Biochemist: The starting design is an 85-residue minibinder against a SprT domain-containing protein from Bacillaceae.

Target: MLTRAEWGDIKFKLEMVAIKFLKENYDMRLGIPIVLNGRIKRTFGRFIHAPHNAKNRVSHRIEMSKNYIEHQTWENVISTLKHELIHYALYELGKPYRDGEELFESELAKHGSHSSGTLIFKGELNVYKCKGGCGVEYRRVRKYPNNAERYTCGLCGSGIYYDGKVSV

Starting binder: MLKVKKKKINIDIDKAKNFDDIAKLLKELVNQFDEILDDIEEQLLANGITDDEIIDEYFDDSIVEYKEIRAKLLEKYYDLIEKNQ

The two are predicted to dock like this:
């Protein structure tokens, strides 16, 4: 198993790859952290975005599975990272950013990244949408407290509203 | 509502004078952050809390702290890149 120092080296290398990728392809800074997570069992990486919480400052982030990194080639790890970076970049640009959407799939193909690495959850998710019409939605197993009244869209700052459940 | 003890990140950003310093501080930041998350998770598991969404909510403050320190280090990184252009 890798040591904490080795994980630090990997994290730094991932940060530098991400910074270069975003600058070269989207003229964008890496404004969110990359977090290495030993608890991820269902996917190799994920882009997390959440509405801002008036009580707590919620951060967007990219998470990468430590188990995946330990058992994959560096090339595959970078491919997974690019997948998540494209989610992030398109999200920040206010463009279609979800797996399966035409623009997202086109950007994946352009950069040699695979259409894999999605969160594999089966069941019902509660859907919240931005009231400002920016197209951002938030899917989660549990509803936000108090009908999400204290939450705002992380992209445009508008409130969010409950839009029912989706089966995945 | 379970309360957990949360360590704070201790990084001296003023030590970031060059690319090597920034790399070293980012590695130290990651090590401290990972230790903090492990400690929070250990406290939650010891109290029977195993739901990933609940556990992630307990991480929020530490993620914000991590993001703030990381942003300051990366701003110095970007400044050094601009000076070299």
């Amino acid at each position: 198993m890798l040591t904490r120092a080795e994980w630090g080296d990997i994290k730094f290398k991932l940060e530098m790859v991400a910074i270069k990728f975003l600058k070269e392809n989207y003229d964008m800074r890496l404004g969110i952290p990359i977090v290495l997570n030993g608890r991820i069992k269902r996917t190799f990486g994920r882009f997390i975005h959440a509405p801002h919480n008036a009580k707590n400052r919620v951060s967007h982030r990219i998470e990468m599975s430590k188990n995946y990194i330990e058992h994959q080639t560096w090339e595959n790890v970078i491919s997974t990272l690019k997948h998540e970076l494209i989610h992030y970049a398109l999200y920040e640009l206010g463009k279609p950013y979800r797996d399966g959407e035409e623009l997202f799939e086109s950007e994946l193909a352009k950069h040699g990244s695979h259409s894999s690495g999605t969160l594999i959850f089966k069941g019902e998710l509660n859907v919240y949408k931005c009231k400002g019409g920016c197209g951002v939605e938030y899917r989660r197993v549990r509803k936000y407290p108090n009908n999400a009244e204290r939450y705002t869209c992380g992209l445009c700052g508008s409130g969010i509203y409950y839009d029912g459940k989706v089966s995945v | 509502m379970l309360k957990v003890k949360k360590k704070k990140i201790n990084i001296d950003i003023d030590k970031a004078k060059n690319f090597d310093d920034i790399a070293k501080l980012l590695k130290e930041l990651v090590n401290q952050f990972d230790e903090i998350l492990d400690d929070i998770e250990e406290q939650l598991l010891a109290n029977g809390i195993t739901d990933d969404e609940i556990i992630d909510e307990y991480f929020d403050d530490s993620i914000v702290e991590y993001k703030e320190i990381r942003a300051k280090l990366l701003e110095k990184y970007y400044d050094l890149i601009e000076k070299n252009q």

How does it sit?

Structural biologist: It lays two helices against the target. On the first, Leu26, Lys27 and Val30 meet target Asp9, Lys11 and Phe12. The second runs past target Pro33, Glu15 and Ile19. Acidic side chains on both pair with the target's arginines and Lys66. All structures and changes in binding here are predictions, not measurements.

Biochemist: The first candidate is p.Glu41Thr/p.Ile54Met, one swap in each helix. What happens?

Structural biologist: The modelled interaction is essentially unchanged, so the starting sequence remains the working design. Threonine gives up Glu41's salt bridge to target Arg39, and methionine loses Ile54's faint touch on target Arg142. Neither contact seems essential.

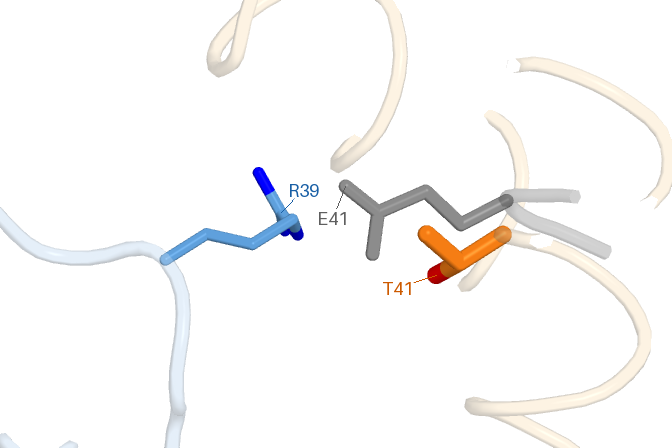
The p.Glu41Thr swap beside target Arg39, with the old side chain gray, the new one orange and target residues blue. Throughout, dashed lines are the polar contacts of just the one model drawn; the discussion ignores those that don't recur across predictions.

Biochemist: What about p.Asp38Pro, in the first helix?

Structural biologist: It is predicted to destabilize the complex and is dropped. Asp38 pairs with target Arg4, while the variant cannot be placed reliably. Proline removes the charge and probably disrupts the helix.

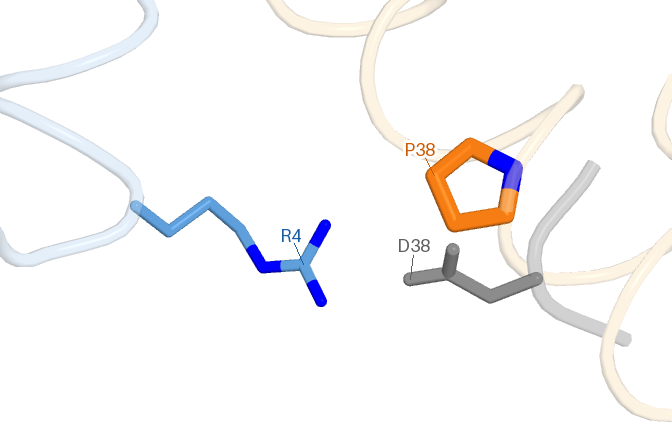
The p.Asp38Pro swap with target Arg4.

Biochemist: And p.Arg70His/p.Glu75Asp, both in the second helix?

Structural biologist: The modelled interaction gets stronger, making this the working design. Arg70 had a salt bridge to target Glu15 and reached Leu30, Pro33 and the Ile32 backbone. The smaller histidine hydrogen-bonds to Glu15 and still touches Leu30, while Asp75 retains the bridge to target Arg29. Contacts are lost overall, so they don't explain the gain.

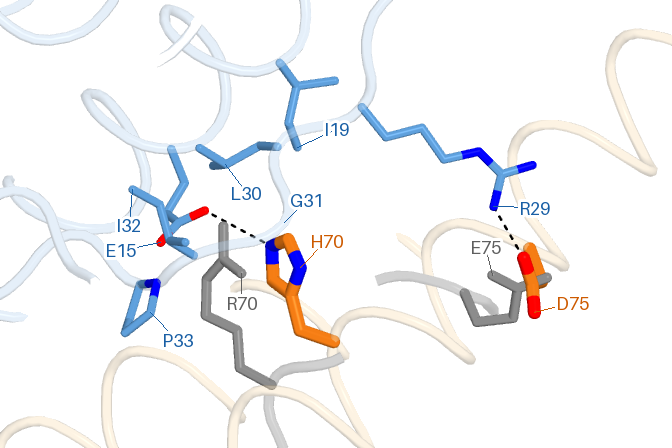
The p.Arg70His/p.Glu75Asp swaps amid target Glu15, Ile19 and Arg29 through Pro33.

Biochemist: How does p.Glu35Asp/p.Asp38Glu do, trading acid lengths in the first helix?

Structural biologist: This pair is predicted to stabilize the complex and is carried forward. Glu35 only grazed target Arg4, whereas Asp35 forms a salt bridge with it. Position 38, by now paired with target Lys66, keeps that partner, and binder His70 gains a hydrogen bond to the target's Leu30 backbone. The new bridge may help, but the swaps aren't separated.

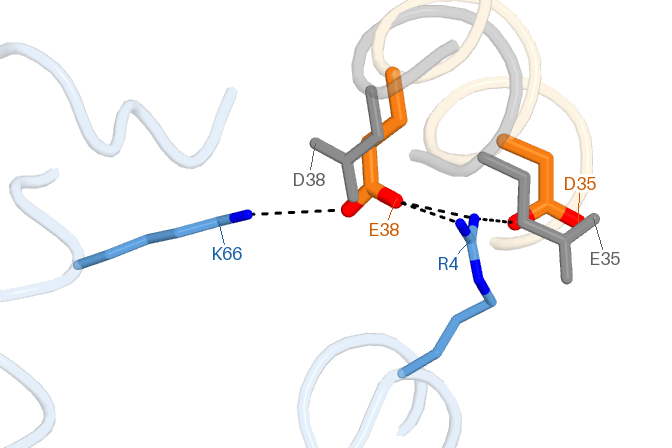
The p.Glu35Asp/p.Asp38Glu swaps with target Arg4 and Lys66.

Biochemist: What comes of p.Ile55Tyr/p.Tyr78Glu, at opposite ends of the second helix?

Structural biologist: Predicted binding holds level, and neither is kept. Tyr55 rests more fully on target Arg39 than isoleucine did. Glu78 exchanges the ring's contacts with target Lys23 and Arg29 for a salt bridge to Arg29. Gains and losses may cancel.

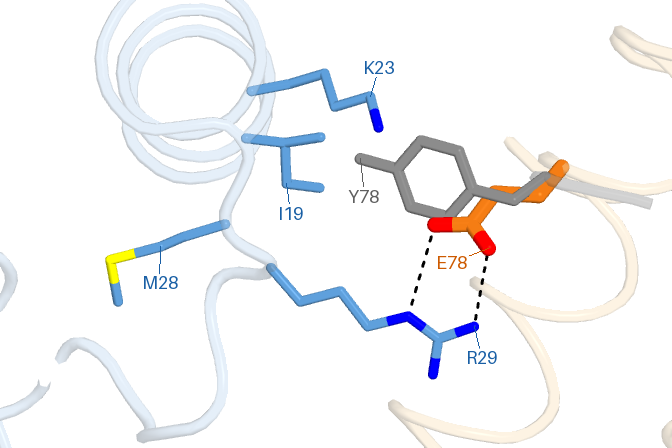
The p.Tyr78Glu swap near target Ile19, Lys23, Met28 and Arg29.

Biochemist: Next is p.Asp35Asn/p.Leu74Pro, one in each helix.

Structural biologist: The modelled interaction gets much weaker, with no dependable pose, so both are discarded. Asparagine lacks the charge that paired Asp35 with target Arg4. Proline replaces the leucine lying against target Ile19 and could kink the helix. Either might be responsible.

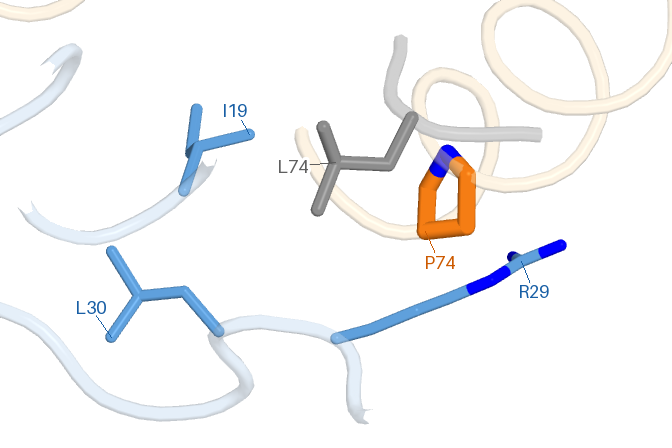
The p.Leu74Pro swap, overlaid on the earlier design's pose, with target Ile19, Arg29 and Leu30.

Biochemist: What if two aromatics change, with p.Phe33Trp/p.Tyr66Leu?

Structural biologist: The complex is predicted to be about as stable, and the working design stands. Both old rings lay on target Pro33. In a shifted pose, Trp33 leans on target Val35, which Leu66 just brushes. The first helix gains some contacts and loses others, apparently evening out.

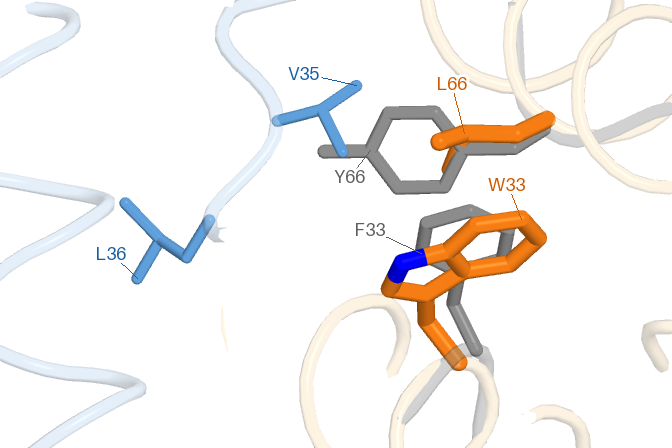
The p.Phe33Trp/p.Tyr66Leu swaps by target Val35 and Leu36, with the old binder overlaid on the new pose.

Biochemist: And p.Asp60Ala/p.Tyr66Phe, in the second helix?

Structural biologist: Together they strengthen the modelled interaction and join the working design. Phe66 stays on target Pro33 without tyrosine's hydroxyl, and Ala60 has less contact with target Val58 than aspartate had. Shedding polar groups beside nonpolar residues may reduce the cost of displacing water, though neither swap can be credited alone.

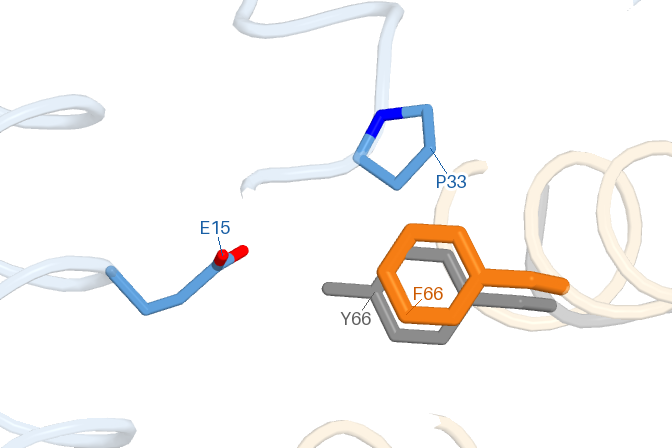
The p.Tyr66Phe swap with target Glu15 and Pro33.

Biochemist: Nearby on that helix, what does p.Asp56Ala do?

Structural biologist: It is predicted to stabilize the complex, and it stays. Asp56 bridged to target Arg61 but also sat near the negative Glu63. Alanine scarcely reaches Arg61, and binder Asp52 gains a hydrogen bond to target Asn37. A small neutral residue may relieve repulsion and let its neighbour settle, although Asp52 now approaches Glu63 itself.

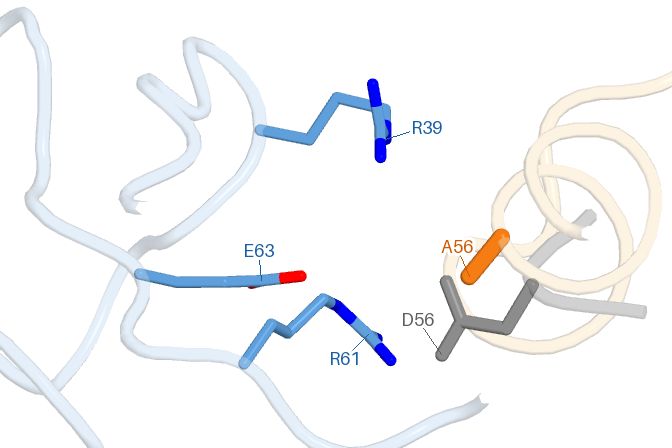
The p.Asp56Ala swap among target Arg39, Arg61 and Glu63.

Biochemist: How about p.Asn31Glu/p.Asp75Thr, one per helix?

Structural biologist: A large destabilization is predicted, the placement becomes uncertain, and the pair is left behind. Asn31 sat against target Gly8, where a longer, charged side chain may fit poorly. Threonine cannot reproduce Asp75's salt bridge to target Arg29. Their shares of the loss are unknown.

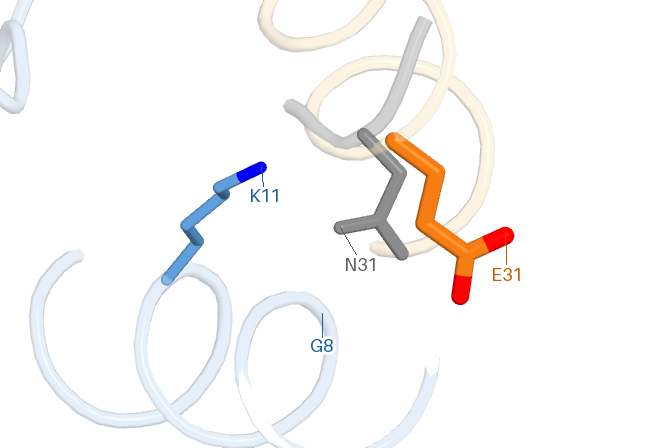
The p.Asn31Glu swap, superimposed on the earlier design's pose, with target Gly8 and Lys11.

Biochemist: What about p.Lys27Ala alone, in the first helix?

Structural biologist: The modelled interaction gets weaker, so lysine stays. It lies along target Phe12 and forms a salt bridge with Asp9. Alanine retains only the Phe12 contact, suggesting that the long, charged reach matters.

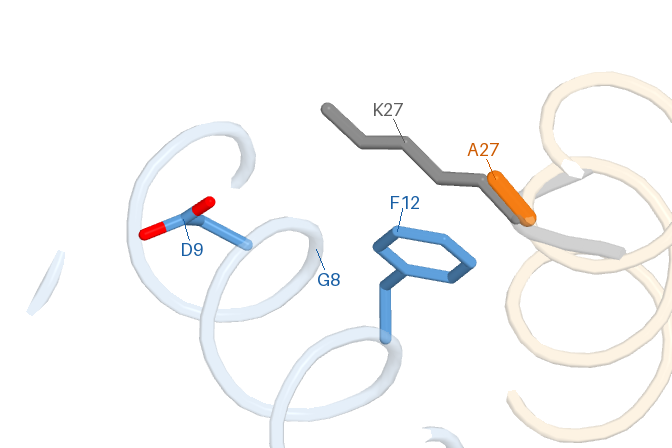
The p.Lys27Ala swap with target Gly8, Asp9 and Phe12.

Biochemist: And p.Ile63Leu/p.Tyr78Ile, in the second helix?

Structural biologist: They are predicted to destabilize the complex severely, leaving no trustworthy pose, and are not adopted. Ile63 fitted against target Pro33 and Val58, and leucine branches differently. Isoleucine at 78 offers the target's Lys23 and Arg29 neither a ring nor the charge that glutamate supplied earlier. Either mismatch could matter.

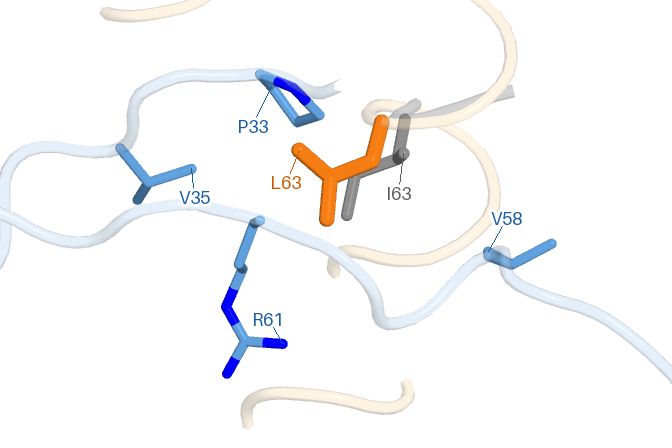
The p.Ile63Leu swap, laid over the earlier design's pose, with target Pro33, Val35, Val58 and Arg61.

Biochemist: Back in the first helix, how does p.Lys27Val fare?

Structural biologist: The modelled interaction gets far weaker, and lysine is retained. Like alanine, valine touches target Phe12 but loses Asp9. Binder Asn31 and Glu41 also lose contacts, with target Gly8 and Arg39. Valine's branching near the backbone suits helices poorly, which may explain the larger cost.

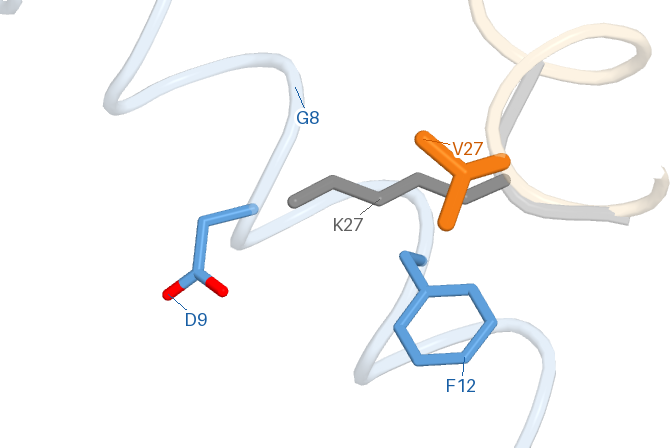
The p.Lys27Val swap beside target Gly8, Asp9 and Phe12.

Biochemist: What happens with p.Val30Leu/p.Asp75Tyr, which enlarges a residue in each helix?

Structural biologist: Predicted stability falls sharply, so the working design is unchanged. Val30 nestles against target Lys11, Phe12 and Glu15, and leucine loses Phe12. Tyr75 finds no lasting partner in place of the bridge to target Arg29. Binder Asp52 also lets go of target Asn37 and Arg39, so the disturbance seems to spread.

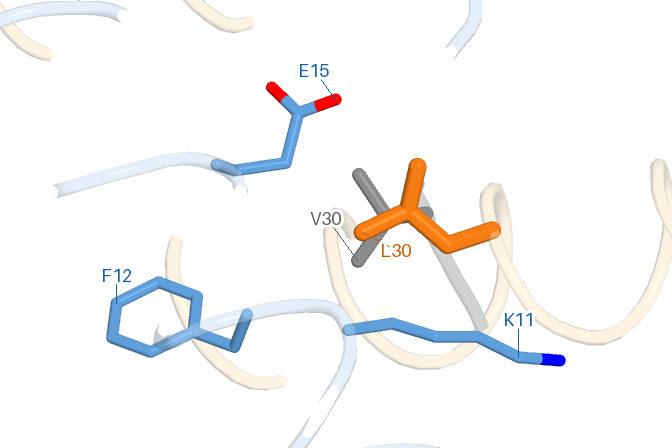
The p.Val30Leu swap with target Lys11, Phe12 and Glu15.

Biochemist: And p.Val30Tyr/p.Asp52Glu, again one in each helix?

Structural biologist: The modelled interaction weakens greatly, and both are set aside. Tyr30 keeps valine's neighbours and adds a hydrogen bond to target Glu15, but binder Leu26, Asn31 and Phe33 lose contacts, perhaps displaced by its bulk. Glu52 keeps the bridge to target Arg46 while losing Asn37 and Arg39. Both could contribute.

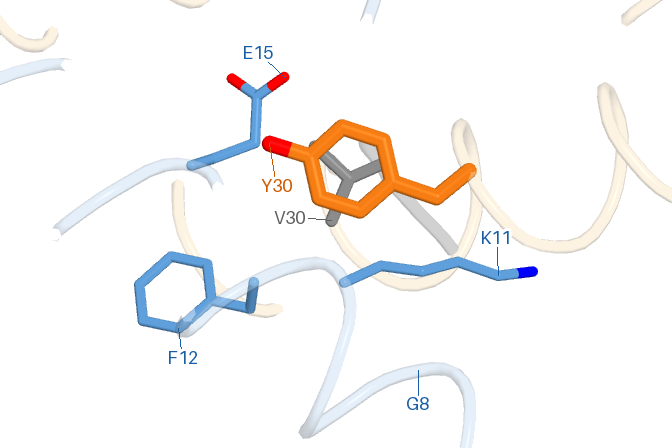
The p.Val30Tyr swap among target Gly8, Lys11, Phe12 and Glu15.

Biochemist: What does p.Ala56Ile do in the second helix?

Structural biologist: It is predicted to destabilize the complex substantially, so alanine stays. Isoleucine makes fuller contact with target Arg61, but binder Asp52 loses its hydrogen bond to target Asn37. That bond was also absent with aspartate at 56, suggesting that it depends on a small side chain here.

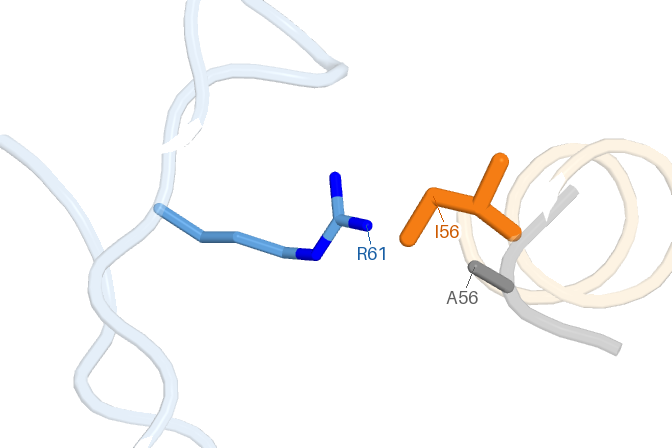
The p.Ala56Ile swap with target Arg61.

Biochemist: Farther along that helix, what about p.Leu74Val?

Structural biologist: The modelled interaction gets much weaker and the pose is unreliable, so leucine is kept. Valine is probably too short to cover target Ile19 as leucine does, and it is less favorable in a helix. That fits the earlier loss involving proline here.

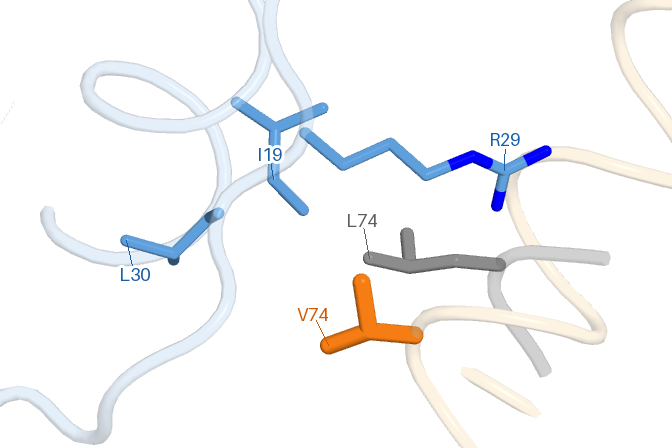
The p.Leu74Val swap, placed on the earlier design's pose, with target Ile19, Arg29 and Leu30.

Biochemist: And p.Asp34Glu/p.Ala56Thr, one in each helix?

Structural biologist: This candidate is predicted to destabilize the complex markedly and is not retained. The longer acid at 34 switches its salt bridge from target Lys11 to Lys66. Thr56 skims target Arg39, Arg61 and Glu63, and binder Ile63 loses target Val58. Crowding at 56 would echo isoleucine, but the switched bridge may also cost.

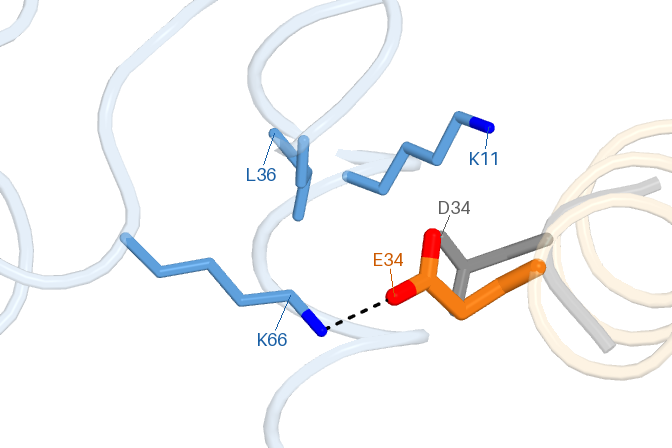
The p.Asp34Glu swap with target Lys11, Leu36 and Lys66.

Biochemist: Which design comes out best overall?

Structural biologist: The one carrying p.Glu35Asp/p.Asp38Glu/p.Asp56Ala/p.Asp60Ala/p.Tyr66Phe/p.Arg70His/p.Glu75Asp. Its modelled interaction is far stronger than the starting design's, and its interface is confidently predicted.

Final binder: MLKVKKKKINIDIDKAKNFDDIAKLLKELVNQFDDILEDIEEQLLANGITDDEIIAEYFADSIVEFKEIHAKLLDKYYDLIEKNQ

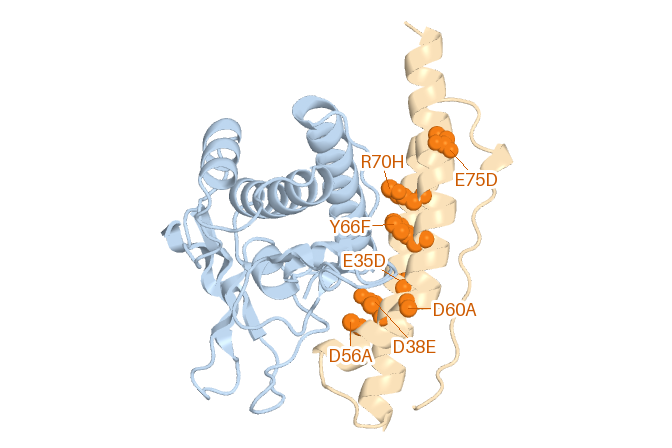
The whole final complex, with the target pale blue, the binder pale orange and side chains that differ from the start as orange spheres.

Biochemist: So what does this target want from a binder?

Structural biologist: The predictions favor well-fitted nonpolar contacts bordered by complementary charges. The clearest evidence, from single swaps, supports lysine at 27 for target Asp9 and Phe12, leucine at 74 for target Ile19, and a small alanine at 56 near target Arg61 and Glu63.

Paired swaps give softer support to a compact Val30 against target Phe12, Ile63 and Phe66 on target Pro33, and His70 at target Glu15. They also favor acids on the binder: Asp34 for target Lys11, Asp35 for Arg4, Glu38 for Lys66, Asp52 for Asn37, Arg39 and Arg46, and an acid at 75 for Arg29. Binder positions 33, 41, 54 and 55 look more forgiving.

The predictions argue against proline within the helices, shortening 27 or 74, enlarging 30 or 56, and removing the charge at 75. An added contact is not favored when it comes at the expense of those around it.